Engineer: How does a small protein grip a site where greasy side chains lie among charges and exposed backbone? The target is a Bacteroides 4-hydroxybenzoyl-CoA thioesterase, and the binder is a 94-residue minibinder.

Target sequence: MKRKTNQQVAALTNRTTFRVRFSEIDSMQIVWHGEYVRYFEDGREAFGKQYGLDYMSIYREGYMVPIVDLTCQFKQSLSFGEEAIVETRYIACEAAKIKFEYIIYRATDQSIVATGSTIQVFLNLNKELELMNPPFYLEWKKKWNIL

Starting binder: GRAFDYTMRISDLPFSGDLLALLALLSDPDAESPDDQAEAFLDAVRRKRADGSGKDSDLLRAAKLGFLLIVDDPDYSDEIKEQARELIAEIRSQ

A model of the two together, with the target as the first chain:
Amino acid sequence: MKRKTNQQVAALTNRTTFRVRFSEIDSMQIVWHGEYVRYFEDGREAFGKQYGLDYMSIYREGYMVPIVDLTCQFKQSLSFGEEAIVETRYIACEAAKIKFEYIIYRATDQSIVATGSTIQVFLNLNKELELMNPPFYLEWKKKWNIL
Amino acid sequence: GRAFDYTMRISDLPFSGDLLALLALLSDPDAESPDDQAEAFLDAVRRKRADGSGKDSDLLRAAKLGFLLIVDDPDYSDEIKEQARELIAEIRSQ
């Protein structure tokens, strides 16, 4: 009997283009590896604006969403002046967390430069960790047919 | 690079060094299985509570975060996920 293996597919995606700045280059004249975390953040910000899950909207609902888990895989380097695309992929979760996967493409040839993931959790305004999905997040999941 | 292929626990929470050490157990590459890894984490939280070496508020935060990190992951059994939830209840019951 064949065992069906499913990889989690993205429920929602966003693509955002960025250009490598001189300040992001290390002494080897390639993007310093820590800048990829900032590229992921740019992707999350664009995703949040597109789908209504940005930090400001979440804060107005009474929550903060710190990152508690991060991975990054570096496949190729980027140099000054190059354009790249961060694809931000929302991965559906049942628990009270937000999981994103990221793919960074070189704009000129679409080759994969980096991949990664983040997990955010919800804190209330007293900085207490929420175990239950905030009501607004459940409504957001329903709006986008994620539930 | 090899250093760039591992999971990191990053948080804006005010974590003590002890709390970070507990959470690192959930990333232990030497664990024999995901369930053994989670069991080691749960046991460590229980030991710190029992010997008084951790604040209950910090231990509750660790227990909640540990649960959230494993609950949607199919590599962990339903049994260990239930034990993680039970730990939260134990700490809350004072």

Analyst: It has to bury nonpolar surface without stranding polar groups. All the structures and outcomes here are computed, with each predicted complex judged at its interface.

Engineer: The starting binder is our baseline. What about G1W/L65Y/F67L? Binder G1 has no steady contact, L65 rests on target V68, and F67 grazes target L131.

Analyst: Computed binding goes down sharply, and no reliable pose emerges. Tyrosine may be too bulky beside target V68, but the edits can't be separated.

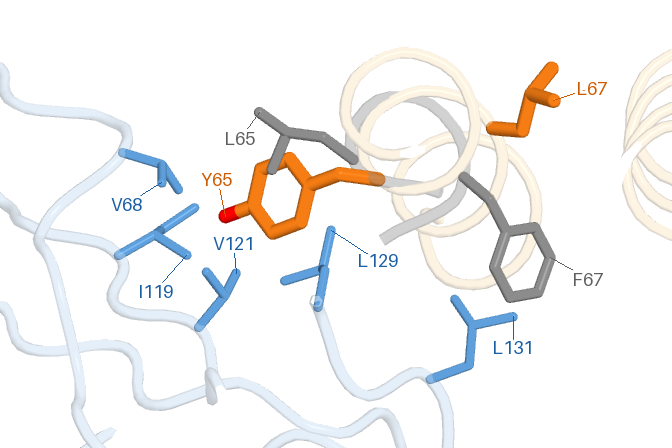
L65Y and F67L overlaid on the baseline pose near target V68 and L131, with old side chains gray, new ones orange and target residues blue. Throughout, dashed lines are the polar contacts of just the one model drawn; the text goes by what most predictions agree on, which may be fewer bonds.

Engineer: And K64R/L65N/L68N/I88L? Besides L65, this alters K64 and I88, both against target L131, and L68, which touches target V121, L129 and L131 and makes a backbone hydrogen bond to K97.

Analyst: It is predicted to destabilize the complex severely, leaving the pose uncertain. Polar asparagines probably make poor substitutes for leucines on a hydrophobic patch.

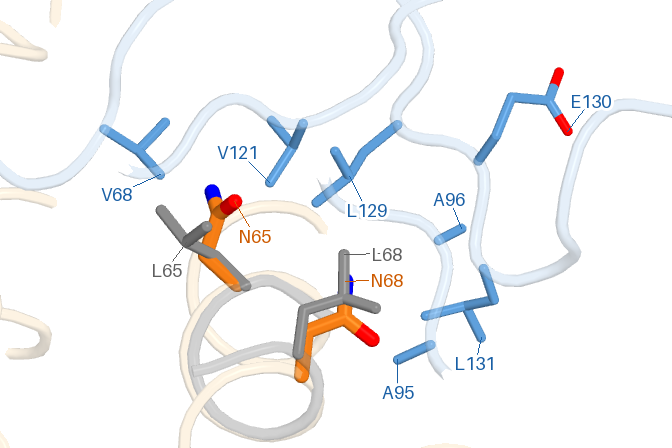
L68N and L65N overlaid on the baseline pose near target V68, V121, L129 and L131.

Engineer: What does L65G do alone, at the contact with target V68?

Analyst: It is far less likely to bind, by the model, and has no dependable pose. Glycine removes the packing side chain and may also loosen the binder's fourth helix.

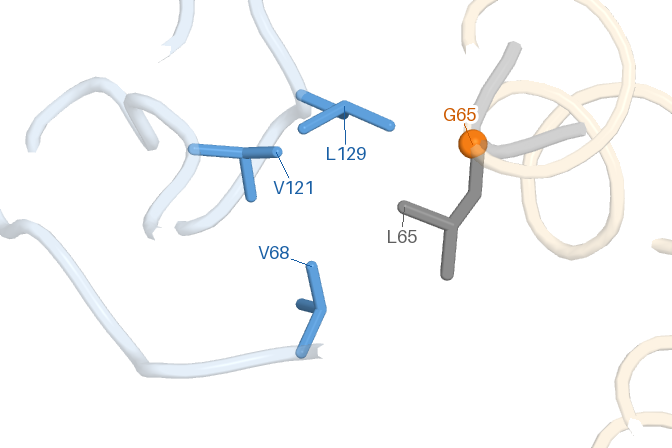
L65G overlaid on the baseline pose near target V68, V121 and L129.

Engineer: How about G1Q/I88L/R92E? G1 is free, while in the fifth helix I88 meets target L131 and R92 skims it.

Analyst: That is predicted to be harmless but no better, so the baseline stays. L88 keeps the contact, as suits a similar side chain. Binder D72 loses its salt bridge to target K97, while binder V71 gains a backbone hydrogen bond there.

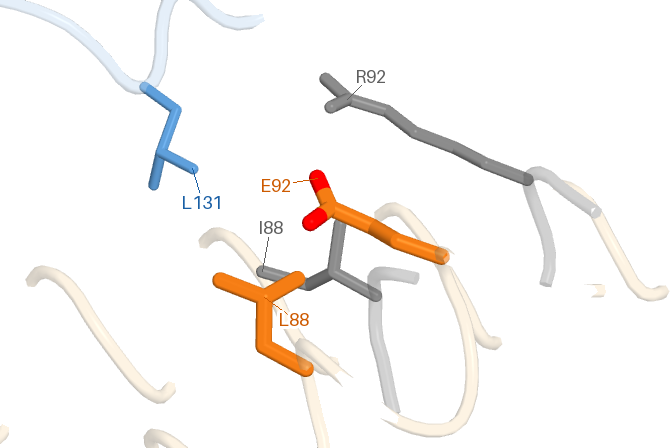
I88L and R92E beside target L131.

Engineer: Take R9K/I10V/D12V/K64Y. In the first helix, R9 forms a salt bridge with target D69, I10 touches target L70 and pairs backbones with V68, and D12 meets target P66. K64 lies on target L131.

Analyst: It comes out behind in the prediction. Without a trustworthy pose, I can't say which edit is responsible.

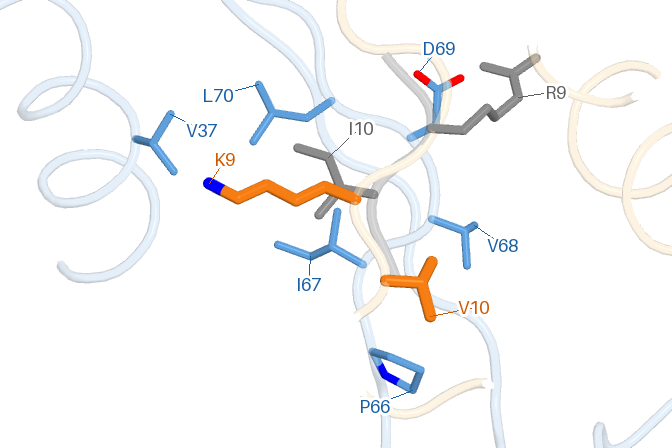
I10V and R9K near target V68, D69 and L70.

Engineer: What of T7K/I10K/R61M? T7 touches target T71, I10 has those same contacts, and R61 brushes target K127 and L129.

Analyst: Computed binding goes up, making this the baseline. The pose shifts and binder F15 settles on target V68. Neither lysine holds a steady contact, and the binder loses its links from M8 to target L70, R9 to D69 and D12 to P66. Hydrophobic packing may compensate, though no edit is isolated.

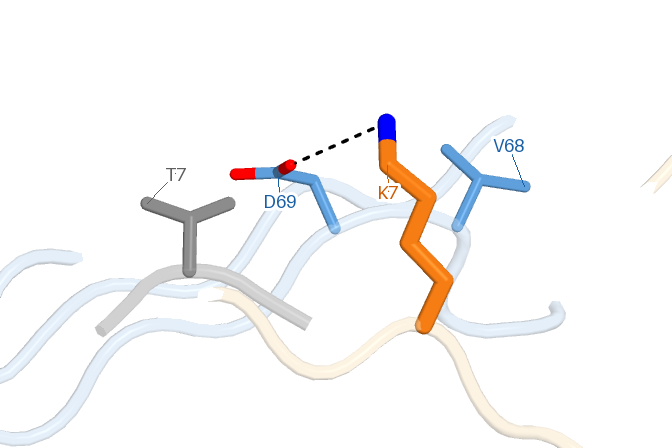
T7K near target V68 and D69, with the old binder overlaid on the new pose.

Engineer: And L19V, in the second helix, where leucine has no lasting target contact?

Analyst: It is predicted to stabilize the complex and is carried forward. Valine makes no contact either, but the pose moves: binder F15 reaches target L123 and binder M61 packs against target L129, while binder I88 leaves target L131. The effect is presumably indirect, through the binder's own packing.

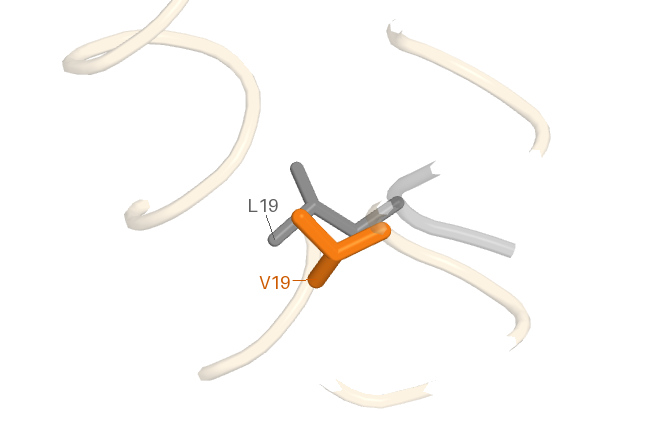
L19V, with no target residue near enough to show.

Engineer: Consider Y6R/M8N/E32L/L68E. Y6 lies on target G34 and V37, M8 is now free, E32 grazes target M1, and L68 sits on target V121, L129 and L131.

Analyst: This is predicted to be very harmful, with no credible pose. Burying glutamate among those nonpolar residues is a likely cost, and losing Y6's ring could add to it.

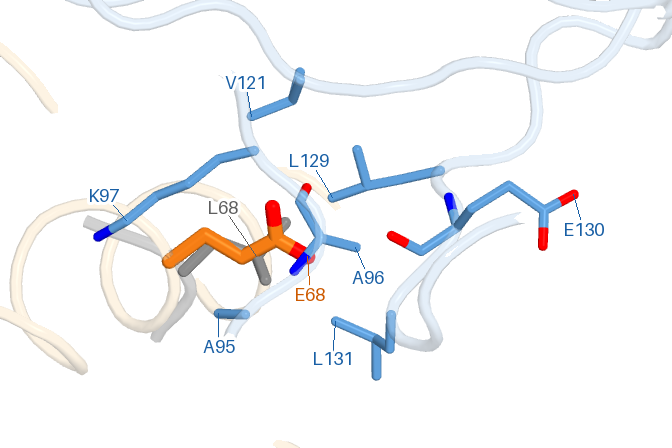
L68E overlaid on the baseline pose near target V121, L129 and L131.

Engineer: What happens with R2E/E32H/D72T? R2 has no steady partner and E32 skims target M1. D72, in a loop, touches target C93, E94 and K97 and hydrogen-bonds to the backbone of E94 and A95.

Analyst: It falls far behind in the prediction, and its placement is unresolved. A carboxylate accepts hydrogen bonds from backbone amides well, and threonine may not replace it, though the other edits could contribute.

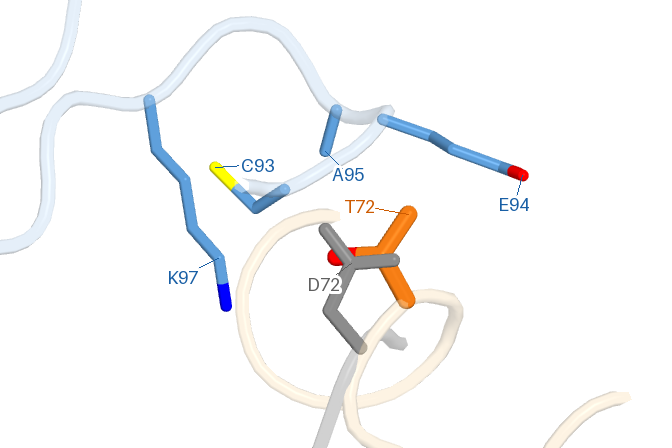
D72T near target C93, E94, A95 and K97.

Engineer: And F67Y alone, where the ring only brushes target L131?

Analyst: Computed binding holds about level, and the baseline stands. Tyrosine makes the same glancing contact, so its hydroxyl seems to matter little.

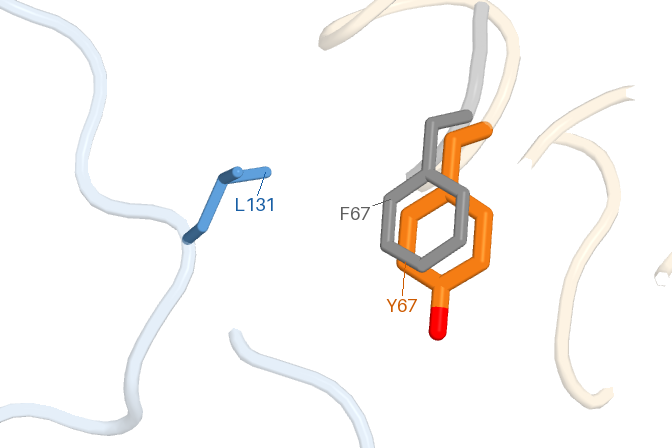
F67Y beside target L131.

Engineer: How does P14F/L65I/D72E fare? P14 touches target L123 and K127, L65 now sits on target V121 and L129, and D72 holds the backbone of target E94 and A95.

Analyst: It is more likely to bind, by the model, and becomes the baseline. In a shifted pose, F14 covers target M64, P66 and L123, I65 meets target V68 and L129, and binder I88 regains target L131. E72 keeps the backbone hydrogen bonds despite the like charge of target E94 nearby. Broader nonpolar cover is a plausible reason, but the credit is shared.

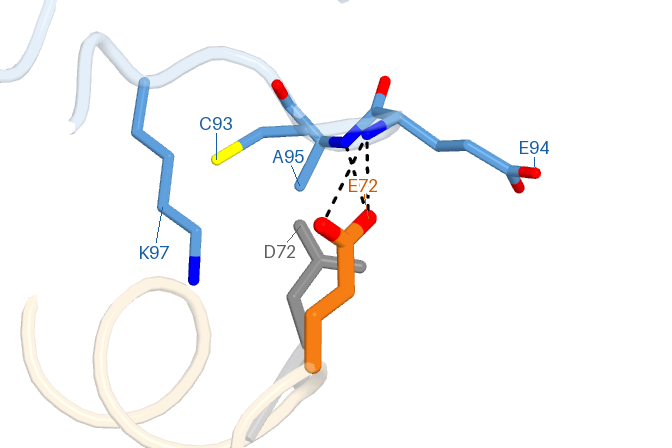
D72E near target C93, E94, A95 and K97.

Engineer: What about G1Y/F15Y/E32L? G1 is free, F15 rests on target P66, V68 and L123, and E32 grazes target M1.

Analyst: Computed binding drops steeply. The pose shifts, Y15 keeps only target V68, and binder F14 loses target M64. Neither Y1 nor L32 holds a contact, so I suspect the hydroxyl fits poorly in this greasy spot.

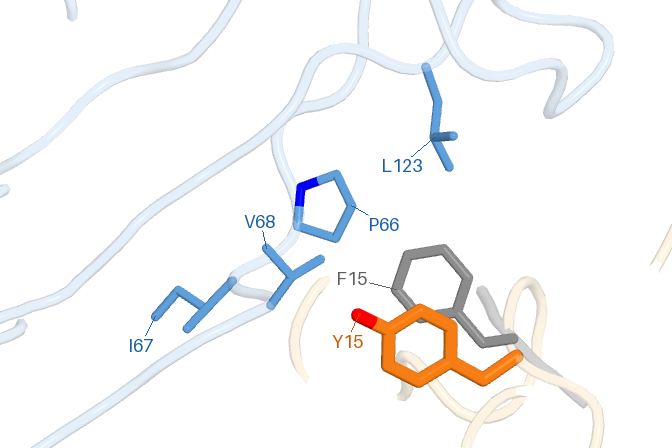
F15Y near target P66, V68 and L123.

Engineer: Then F14L/S33T/Y76D? F14 covers target M64, P66 and L123, S33 skims target M1, and Y76 packs against and hydrogen-bonds to target K2.

Analyst: It is predicted to destabilize the complex. The pose moves, yet L14 keeps those partners and adds target K127, while T33 and D76 hold nothing. The lost contact with target K2 may matter as much as the smaller side chain at 14.

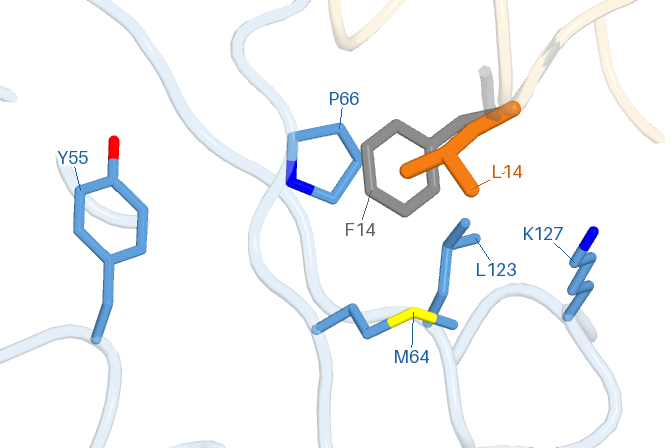
F14L near target M64, P66, L123 and K127.

Engineer: And R2Y/M61F/L68W? R2 is unengaged, M61 lies on target L123 and L129, and L68 remains on target V121, L129 and L131.

Analyst: It is much less likely to bind, by the model, and finds no convincing pose. The larger rings may crowd the patch, which suggests that shape matters along with hydrophobicity.

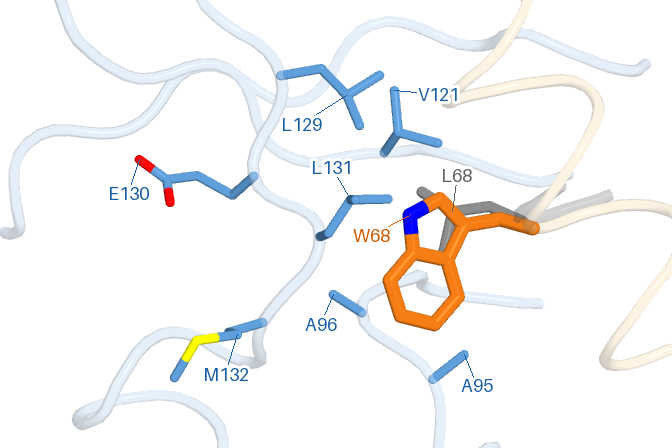
L68W overlaid on the baseline pose near target V121, L129 and L131.

Engineer: What do you see for M8N/S11M/D12S/F67Y? M8 and D12 have no steady contacts, S11 brushes target I67, and F67 brushes target L131.

Analyst: This is predicted to be helpful and is the new baseline. M11 packs against target V68, while N8 and S12 stay free and Y67 remains peripheral. Methionine's nonpolar reach may help, but no variant isolates it.

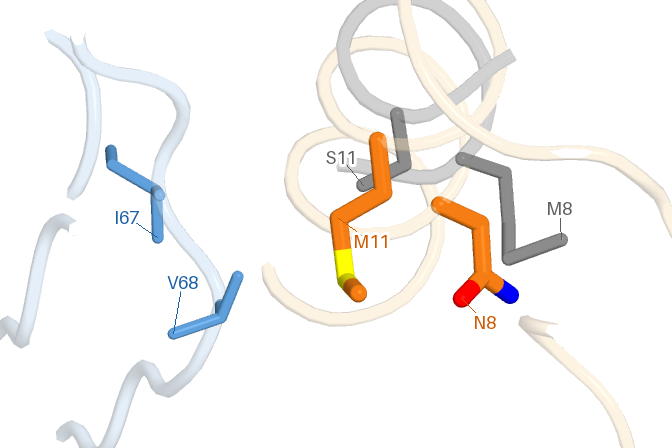
S11M and M8N near target I67 and V68.

Engineer: And K7T/K10V/M11S/P34A? K7 now lies on target D69 and L70, K10 forms a salt bridge with target E41, M11 touches target V68, and P34 touches target M1.

Analyst: It comes out about even in the prediction, so the baseline stays. T7 and A34 make only glancing contacts and the salt bridge goes, but S11 hydrogen-bonds to the backbone of target I67. That may offset the losses, and it suggests methionine isn't essential.

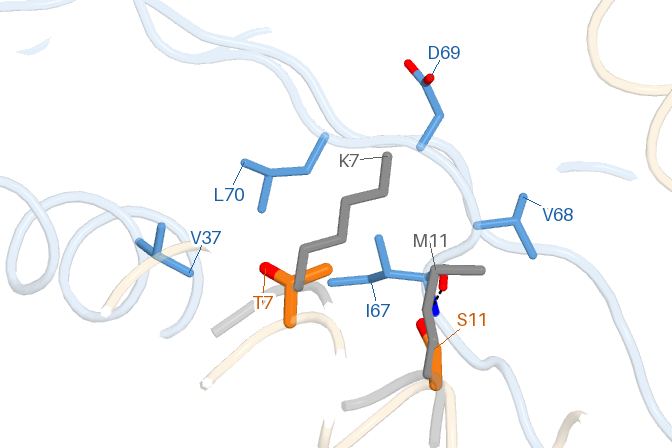
K7T and M11S near target I67, V68, D69 and L70.

Engineer: Which design is best overall?

Analyst: The one carrying T7K/I10K/R61M, L19V, P14F/L65I/D72E and M8N/S11M/D12S/F67Y. Its computed binding is far above the start's, and its interface is predicted with confidence.

Final binder: GRAFDYKNRKMSLFFSGDVLALLALLSDPDAESPDDQAEAFLDAVRRKRADGSGKDSDLLMAAKIGYLLIVEDPDYSDEIKEQARELIAEIRSQ

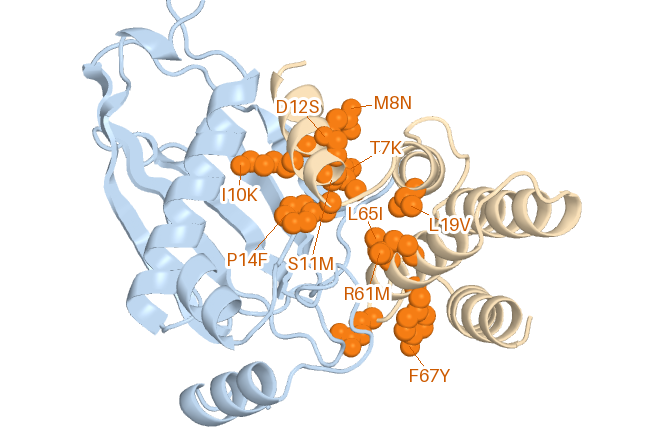
The whole final complex, with the target pale blue, the binder pale orange and side chains that differ from the start as orange spheres.

Engineer: So what does this target want from a binder?

Analyst: The predictions favor well-fitted nonpolar side chains over target M64, P66, V68, V121, L123, L129 and L131. On the binder, that means phenylalanine at 14 and 15, methionine at 61, isoleucine or leucine at 65, and leucine at 68. They also favor a carboxylate at 72, facing the backbone of target E94 and A95. Binder Y6 on target V37 and Y76 near target K2 may be worth keeping, while positions 67 and 88 accept conservative swaps and individual salt bridges seem negotiable.

They disfavor glycine at 65. With less certainty, since these edits come in groups, they also disfavor polar or oversized side chains at 65 and 68, tyrosine at 15 and threonine at 72.